Designing a minibinder for ribosome-binding factor A

The surface this binder covers on ribosome-binding factor A from Spirochaetaceae is built from helices, loops and a short stretch of strand, and it mixes hydrophobic side chains with charged ones. The binder is an 88-residue protein with three helices. All structures and outcomes here are computed, and none has been checked by experiment.

Target sequence: MASFRRERIANLIREEVSRLILRGEIKDPRVDTLVSVHRVEVSKDLDTARLFVGGFLDEAALETCVEGLNSAAGFIQARLARAIQTRNTPKVRFYLDRSIEEGFAMNQRLKELGSETSDGEVSKAPDERTDSSG

Starting binder: SEERREAIRELKELIEDVDELYEFAKELGDDDAARVLKRLRKLVALVLKFARTGEDTEKHNRFIRHWANTMQERAEEFKRELEKERAQ

Here is the predicted structure of the unmutated complex.
């Protein structure tokens, strides 16, 4: 059935793009490594894919990251073509994921909590009292 | 609620996992990975603080669970990448 193929391709795209972001292979400085691809929508003819992006960033920073991802869309498509091995690799476009309205209000609340605890305690990884290369 | 308590337990375990990955990245001399894992730990700690002090509603619990799952996936991706790096 056509819907299974679209979903399979969408999952492969999500996995590969997430991997590219995590590895820092997208060289645009606007792209934050902790940004996530929340969902992928592939067109019926498999020509285009819409990728919806979220992350623990404010809205302006997320919009900037989306711009960086779209600037790199050609690079990303070329990498997808090698990874997915289909006859036609969908052209990708990135969008801000606005699917959770409460997410923005709760992100604001978390920013407030972060400013209460970020004063000088940022180096609090475990066992960091002595910086030894062990 | 039991959902909230489970999420708090999972977030505490995730902090421990991220701390182990941070030490792993440091052992490999991978400063970039260590920096990202430090940021990830900070995010997990913020969500944990939100879970402990916030209202116990279904909307808040759904938000917490979403971000716990997302951060868990990122930690697992980091683990796989660091293990590949060690093998080389």
């Amino acid at each position: 059935m056509a819907s299974f193929r679209r979903e399979r391709i969408a999952n492969l795209i999500r996995e590969e793009v997430s991997r590219l972001i995590l590895r820092g292979e997208i060289k645009d400085p606007r792209v934050d490594t902790l940004v996530s691809v929340h969902r992928v929508e592939v067109s019926k003819d498999l020509d285009t894919a819409r990728l919806f992006v979220g992350g623990f960033l404010d809205e302006a920073a997320l919009e900037t990251c989306v711009e960086g991802l779209n600037s790199a869309a050609g690079f990303i498509q070329a990498r997808l073509a090698r990874a997915i091995q289909t006859r036609n690799t969908p052209k990708v476009r990135f969008y801000l994921d606005r699917s959770i309205e409460e997410g923005f209000a709760m992100n604001q609340r978390l920013k407030e909590l972060g400013s209460e605890t970020s004063d000088g305690e940022v180096s609090k990884a475990p066992d960091e009292r002595t910086d030894s290369s062990g | 609620s039991e959902e909230r308590r489970e999420a708090i337990r999972e977030l505490k375990e995730l902090i421990e996992d991220v701390d182990e990955l941070y030490e792993f990245a440091k052992e490999l001399g991978d400063d970039d990975a260590a920096r990202v894992l430090k940021r990830l730990r900070k995010l997990v700690a913020l969500v944990l603080k939100f879970a402990r002090t916030g209202e116990d509603t279904e909307k808040h619990n759904r938000f917490i669970r979403h971000w716990a799952n997302t951060m868990q996936e990122r930690a697992e991706e980091f683990k796989r990448e660091l293990e590949k790096e060690r093998a080389q």

Each design mutates the best binder so far, called the template, and is compared with it.

1. What does H60D do in the binder's third helix? The prediction is essentially unchanged, and the starting binder remains the template. With either histidine or aspartate here, the binder cannot be placed reliably on the target, so there are no contacts to compare.

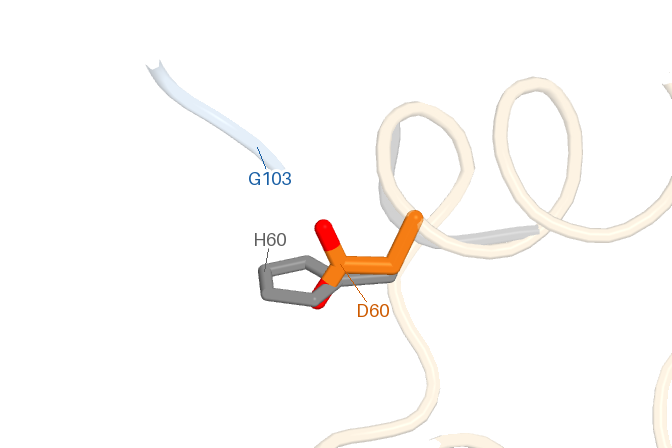
H60D near target Gly103, with the binders superimposed and, as in every close-up, the old side chain gray, the new one orange and target residues blue. Throughout, dashed lines are the polar contacts of just the one model drawn; the discussion ignores those that don't recur across predictions.

2. How does D32H, in the second helix, fare? It comes out ahead in the prediction and becomes the template. The binder now takes a definite position, with its His32 hydrogen-bonding to the backbone of target Leu22 and resting against target Arg23. These contacts plausibly help to locate the helix.

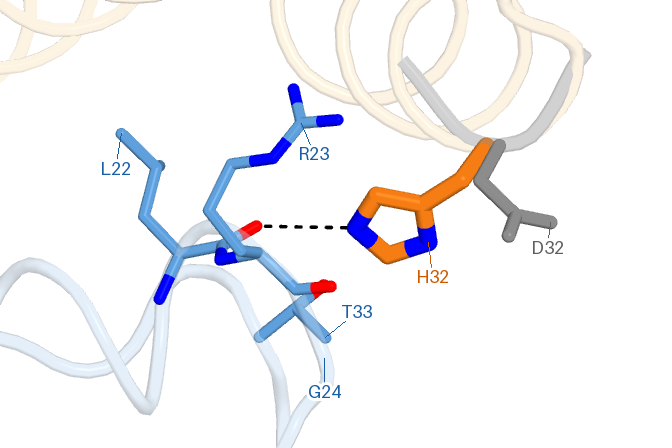
D32H with target Leu22, Arg23, Gly24 and Thr33, the binders superimposed.

3. What happens with E81W in the third helix? Predicted affinity is lower, so glutamate stays. Binder Glu81 lies against target Arg19 and Arg23, whereas tryptophan reaches only Arg23. Elsewhere, binder Arg74 gains a hydrogen bond to target Ser36, but binder Lys59 loses its salt bridge to target Glu102. An acid probably suits the two arginines better than a bulky, neutral ring.

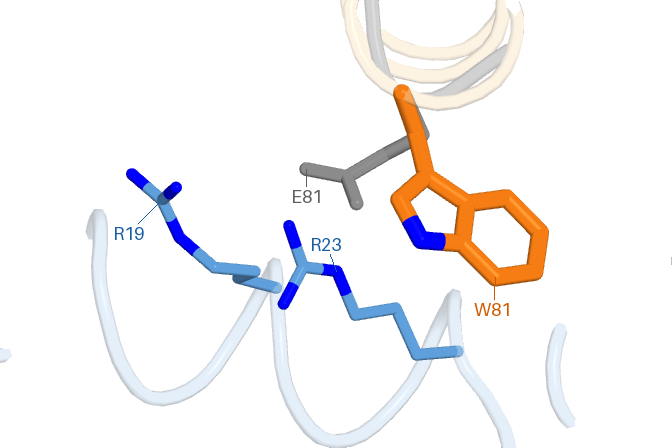
E81W beside target Arg19 and Arg23.

4. What if the second helix takes both L40V and K49S? This design underperforms in silico and is dropped. Binder Leu40 sits against target Leu34, which valine only grazes, and serine loses the contacts of binder Lys49 with target Leu113 and Thr117. The binder also shifts, giving up contacts with target Glu102, Leu110 and Gly114. Either shortened side chain could be responsible.

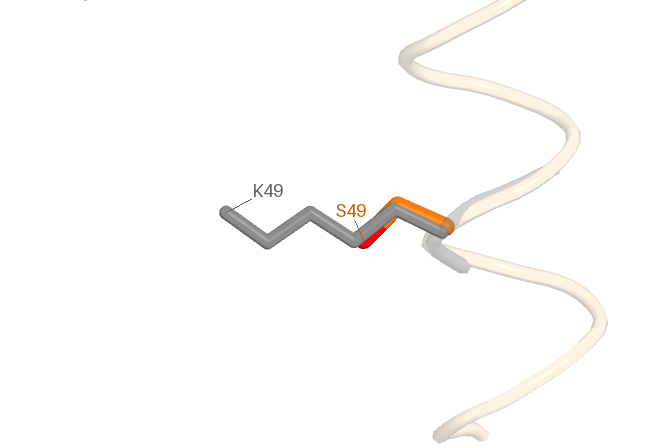
K49S with the binders superimposed and no target residue near enough to draw.

5. How does the third helix respond to W67A? The design comes out far ahead in the prediction and is the new template. Tryptophan lay against target Gly55 and Phe56. Alanine still touches Phe56, and binder Phe63, His66 and Thr70 now gather around that ring, although binder Val47 lets go of it. The large tryptophan seems to have kept its neighbours from settling onto the target.

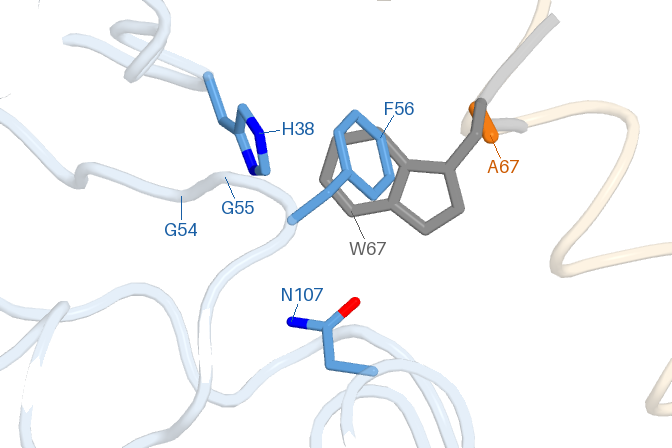
W67A among target His38, Gly54, Gly55, Phe56 and Asn107.

6. What comes of pairing R39V with L40A in the second helix? This is expected to be a far weaker binder, and the template stands. Binder Arg39 had a salt bridge to target Asp32 and a hydrogen bond to target Thr33, and it joined binder Leu40 against target Leu34. With both shortened, no reliable placement is found. The pair cannot tell us which loss matters more.

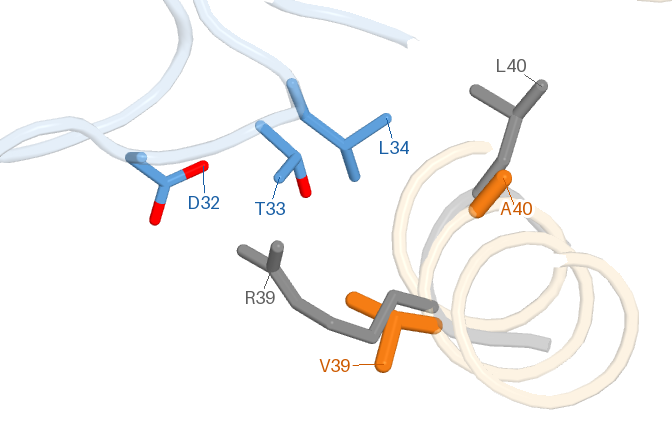
R39V and L40A with target Asp32, Thr33 and Leu34, the binders superimposed.

7. What about G54V in a loop, together with E77M in the third helix? The pair outperforms the template in silico, and both are carried forward. Binder Glu77 only brushed target Ser18 and Leu22, while methionine lies against both and against target Arg19. Binder Arg80 also gains a salt bridge to target Glu15. Since binder Val54 adds only a glancing contact with target Arg109, methionine is the likelier contributor, though it is not tested alone.

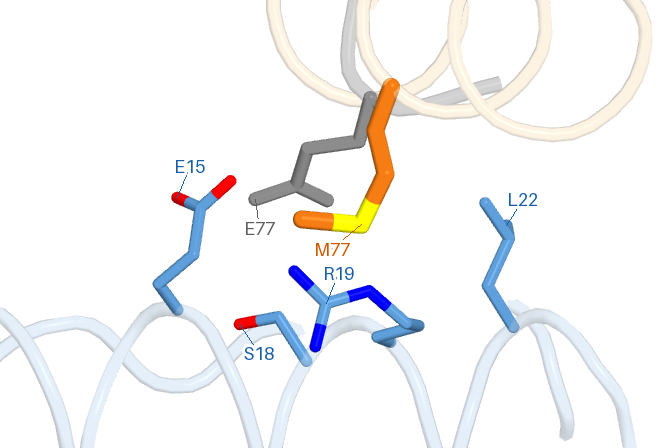
E77M with target Glu15, Ser18, Arg19 and Leu22.

8. How do R74K and F78M, both in the third helix, compare? Predicted affinity is higher, and this design becomes the template. Binder Arg74 touched target Leu22 and hydrogen-bonded to the target backbone at Thr33 and Val35. Lysine instead bonds to the backbone at Leu34 and Val35, leans on Leu34 and bonds to target Ser36. Binder Met78 covers target Leu22 as phenylalanine did, while binder Val36 eases away from target Thr33 and Leu34. The rearranged hydrogen bonds may explain the gain, but the two mutations cannot be separated.

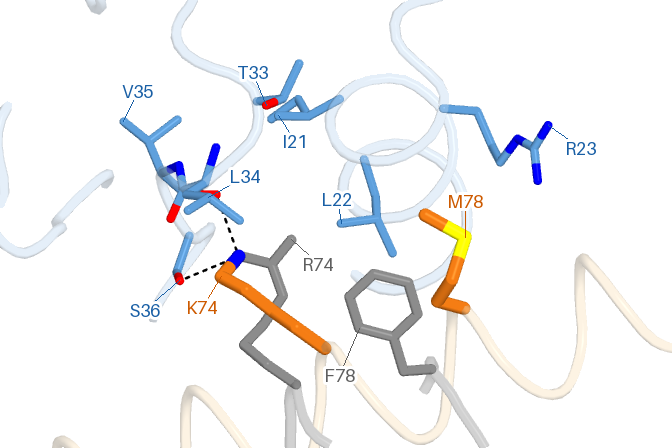
R74K and F78M with target Ile21 to Arg23 and Thr33 to Ser36.

9. What is the effect of A7L in the first helix? The design ranks about level with the template and is not kept. Neither side chain makes lasting contact with the target, and the loss of a contact between binder His66 and target Ile100 has no evident cost.

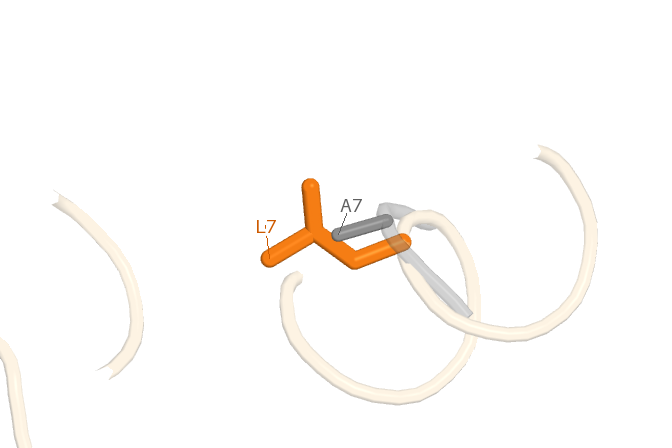
A7L, with no target residue near enough to draw.

10. Where does F63Y leave the third helix? Predicted affinity hardly moves, so phenylalanine stays. Both rings lie against target Phe56 and Met106. Tyrosine gives up target Leu110 and adds a hydrogen bond to target Asn107, apparently an even trade.

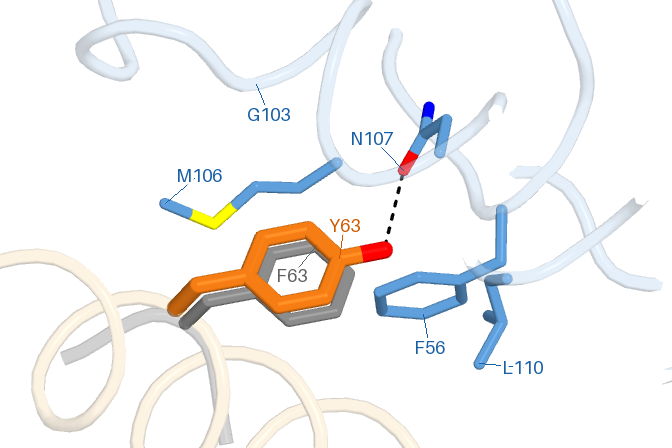
F63Y with target Phe56, Gly103, Met106, Asn107 and Leu110.

11. What follows from V36R in the second helix? It comes out behind in the prediction and is set aside. Like valine, arginine only skims target Leu22 and Thr33, but it also approaches target Arg23. Binder Asp30 loses its salt bridge to that residue, and binder His32 loses hydrogen bonds to the nearby target backbone, although binder Lys49 gains one to target Thr117. Repulsion between the arginines is a plausible cause.

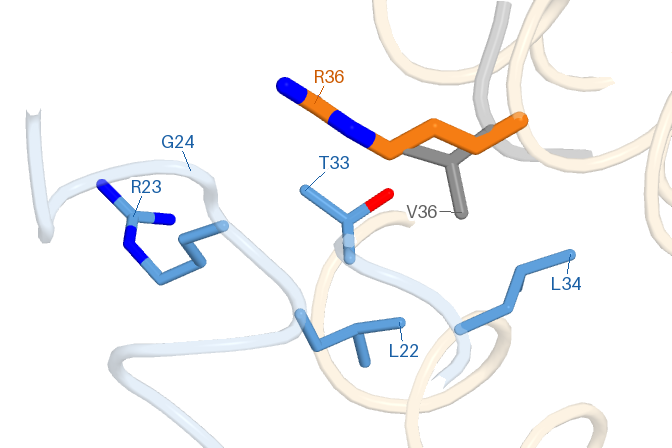
V36R with target Leu22, Arg23, Gly24, Thr33 and Leu34.

12. And V36Y, combined with R5Q in the first helix? The prediction is about the same, leaving the template in place. Tyrosine settles against target Leu22, Thr33 and Leu34, where valine made slight contact, but binder His32 loses its hydrogen bond to target Gly24. Glutamine drops the faint contacts of binder Arg5 with target Ser133 and Gly134. Fuller packing brings no net gain here.

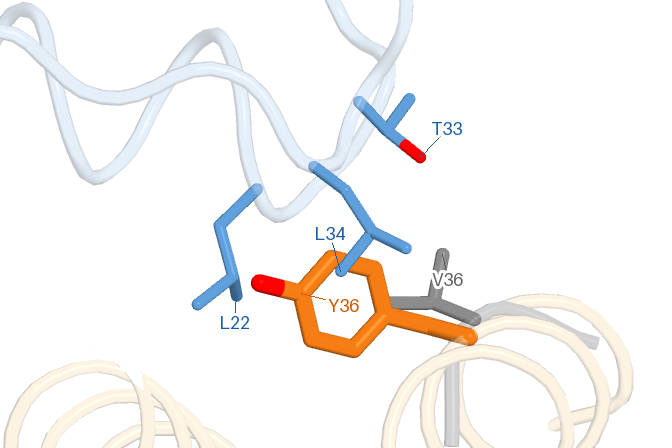
V36Y with target Leu22, Thr33 and Leu34.

13. How do R5L in the first helix and E81D in the third perform? They roughly match the template in silico, and neither is kept. Binder Leu5 makes no lasting target contact. In this template, binder Glu81 forms a salt bridge with target Arg19, and aspartate bridges to target Arg23 as well. Either acid appears to serve.

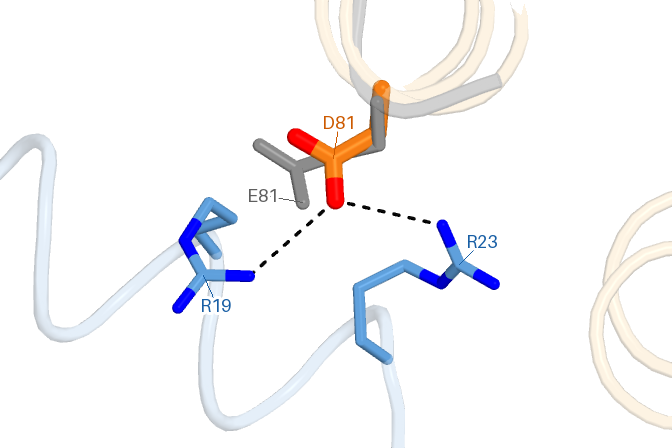
E81D beside target Arg19 and Arg23.

14. What do L40D in the second helix and F63I in the third do together? Predicted affinity is far lower, and both are discarded. Aspartate scarcely reaches target Leu34 and puts a charge where leucine offered a hydrophobic surface. Isoleucine keeps target Met106 and touches target Glu102, but loses the ring's contacts with target Phe56 and Leu110. Several other contacts rearrange too. Either mutation, or both, may have spoiled the hydrophobic fit.

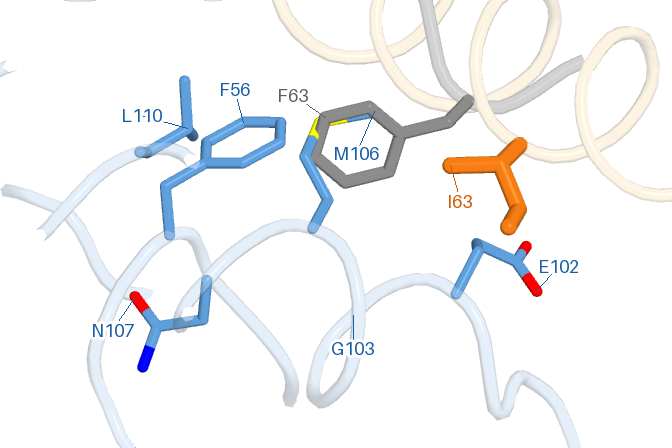
F63I with target Phe56, Glu102, Met106, Asn107 and Leu110.

15. What does V36I bring to the second helix? The design is expected to bind about as well as the template, which is retained. Isoleucine rests on target Leu22, while binder His32 loses contacts along target Leu22 to Gly24 and binder Met78 picks up target Arg23. Because disturbing His32 is tolerated here, that alone is unlikely to explain the V36R result.

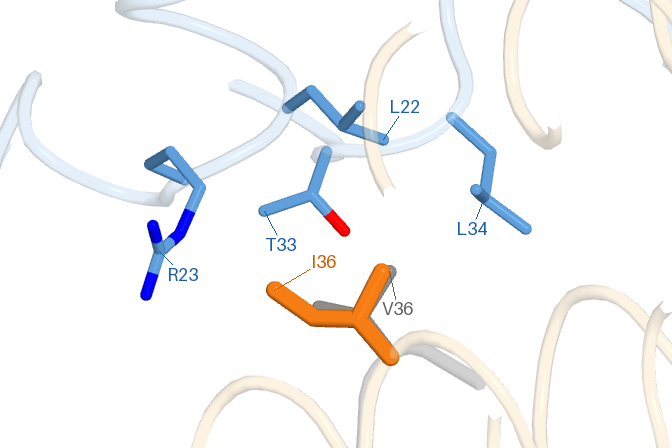
V36I with target Leu22, Arg23, Thr33 and Leu34.

16. What if R39S in the second helix accompanies K59R in the third? The computed result is a near tie, so neither is adopted. Binder Arg59 preserves lysine's salt bridge to target Glu102 and its contact with target Met106. Serine loses the bonds to target Asp32 and Thr33, and the contacts do not explain why this costs so little. The result points to L40A as the likelier culprit in design 6.

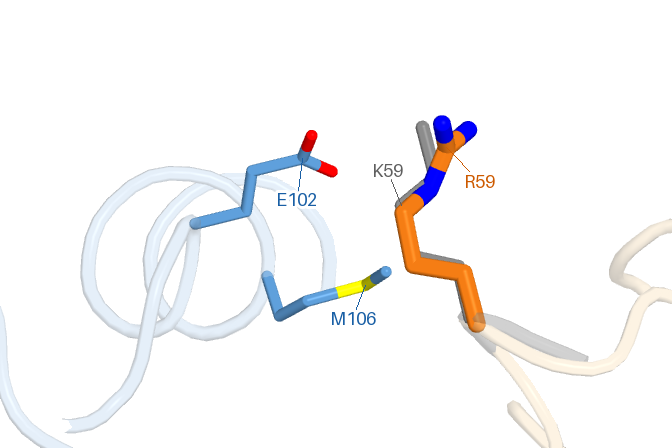
K59R with target Glu102 and Met106.

17. How do D30E in a loop and K74L in the third helix turn out? The design is expected to be a weaker binder and is not carried forward. Glutamate fails to keep the salt bridge from binder Asp30 to target Arg23. Leucine still touches target Leu34, but its side chain cannot make lysine's hydrogen bonds. Binder Arg80 also parts from target Glu15, and binder Lys84 comes close to the like-charged target Arg19. Lost polar contacts at either site could account for the decline.

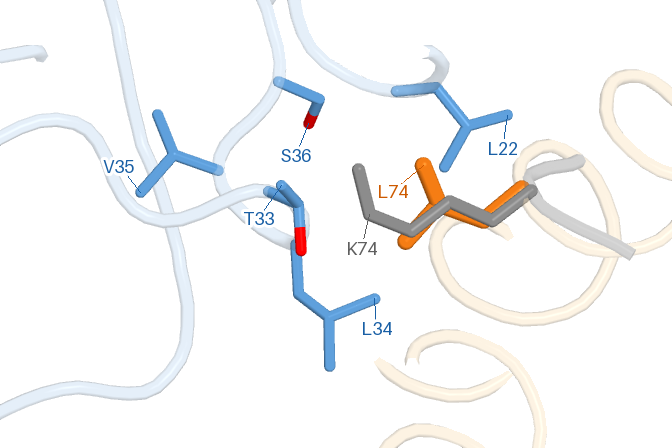
K74L with target Leu22 and Thr33 to Ser36.

18. What results from R5N in the first helix with L82E in the third? Predicted affinity is little changed, and the template stays. Binder Asn5 has no stable partner on the target. Glutamate turns leucine's light touch on target Arg23 into a salt bridge, perhaps adding little because that arginine already has acidic partners.

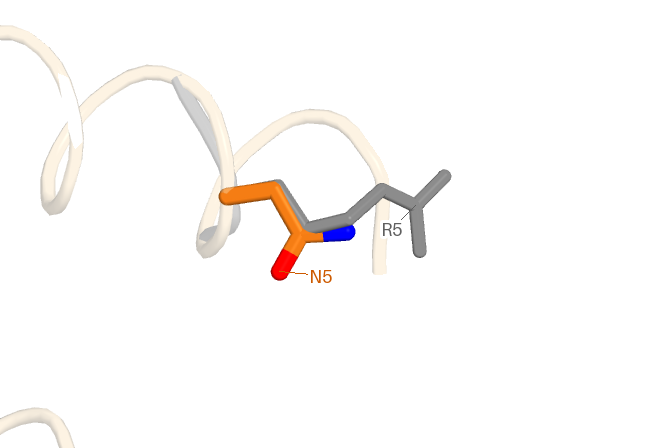
R5N with the binders superimposed and no target residue near enough to draw.

19. How about E55P in a loop with A68L in the third helix? The pair comes out level in the prediction and is not kept. Proline loses a marginal contact with target Arg129, and neither alanine nor leucine at binder position 68 engages the target. Contacts from binder Val47 to target Leu110 and from binder His60 to target Arg109 lapse without evident penalty.

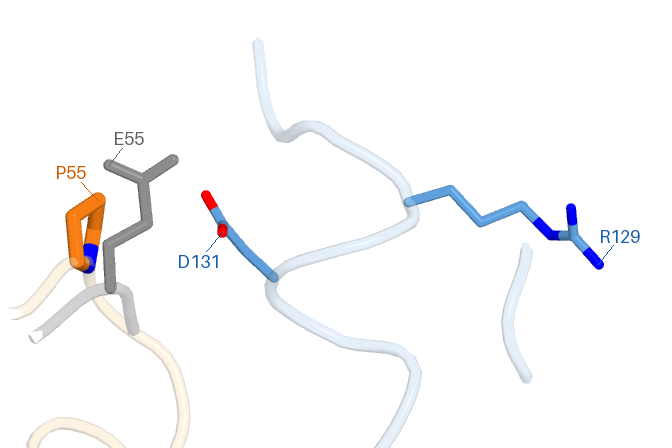
E55P with target Arg129 and Asp131.

The best binder overall is design 8, which carries D32H, G54V, W67A, R74K, E77M and F78M. It far outperforms the starting binder in silico, and its interface is predicted with confidence.

Final binder: SEERREAIRELKELIEDVDELYEFAKELGDDHAARVLKRLRKLVALVLKFARTVEDTEKHNRFIRHAANTMQEKAEMMKRELEKERAQ

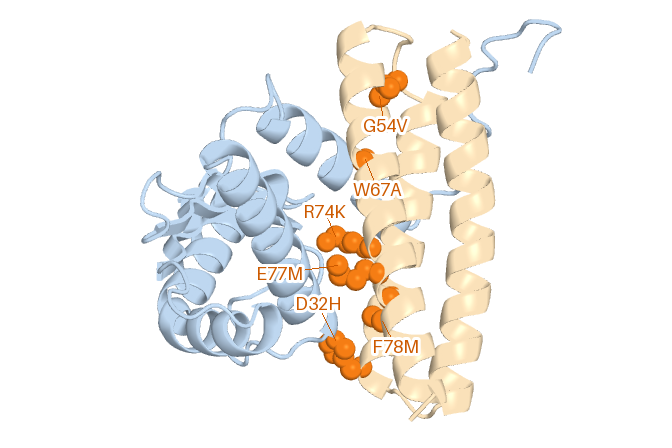
The final complex, with the target pale blue, the binder pale orange and side chains that differ from the start as orange spheres.

The predictions favor a binder whose second and third helices carry the interface. Around target Phe56, they prefer a small residue at binder position 67, the clearest single gain, and accept either phenylalanine or tyrosine at 63. Binder Leu46, Val47 and Phe50 extend this hydrophobic face over target Leu110. Leucine at binder position 40 appears to suit target Leu34, although it was only ever replaced alongside another mutation, and binder methionines at 77 and 78 cover target Leu22.

Among polar residues, the favored binder has histidine at 32 and lysine at 74 to hydrogen-bond with the target backbone, aspartate at 30 facing target Arg23, and either acid at 81 facing target Arg19 and Arg23. The predictions argue against tryptophan at binder position 67 or 81 and arginine at 36. Less certainly, because the evidence comes from paired mutations, they also disfavor a smaller or charged residue at 40, loss of the ring at 63 and a purely hydrophobic side chain at 74.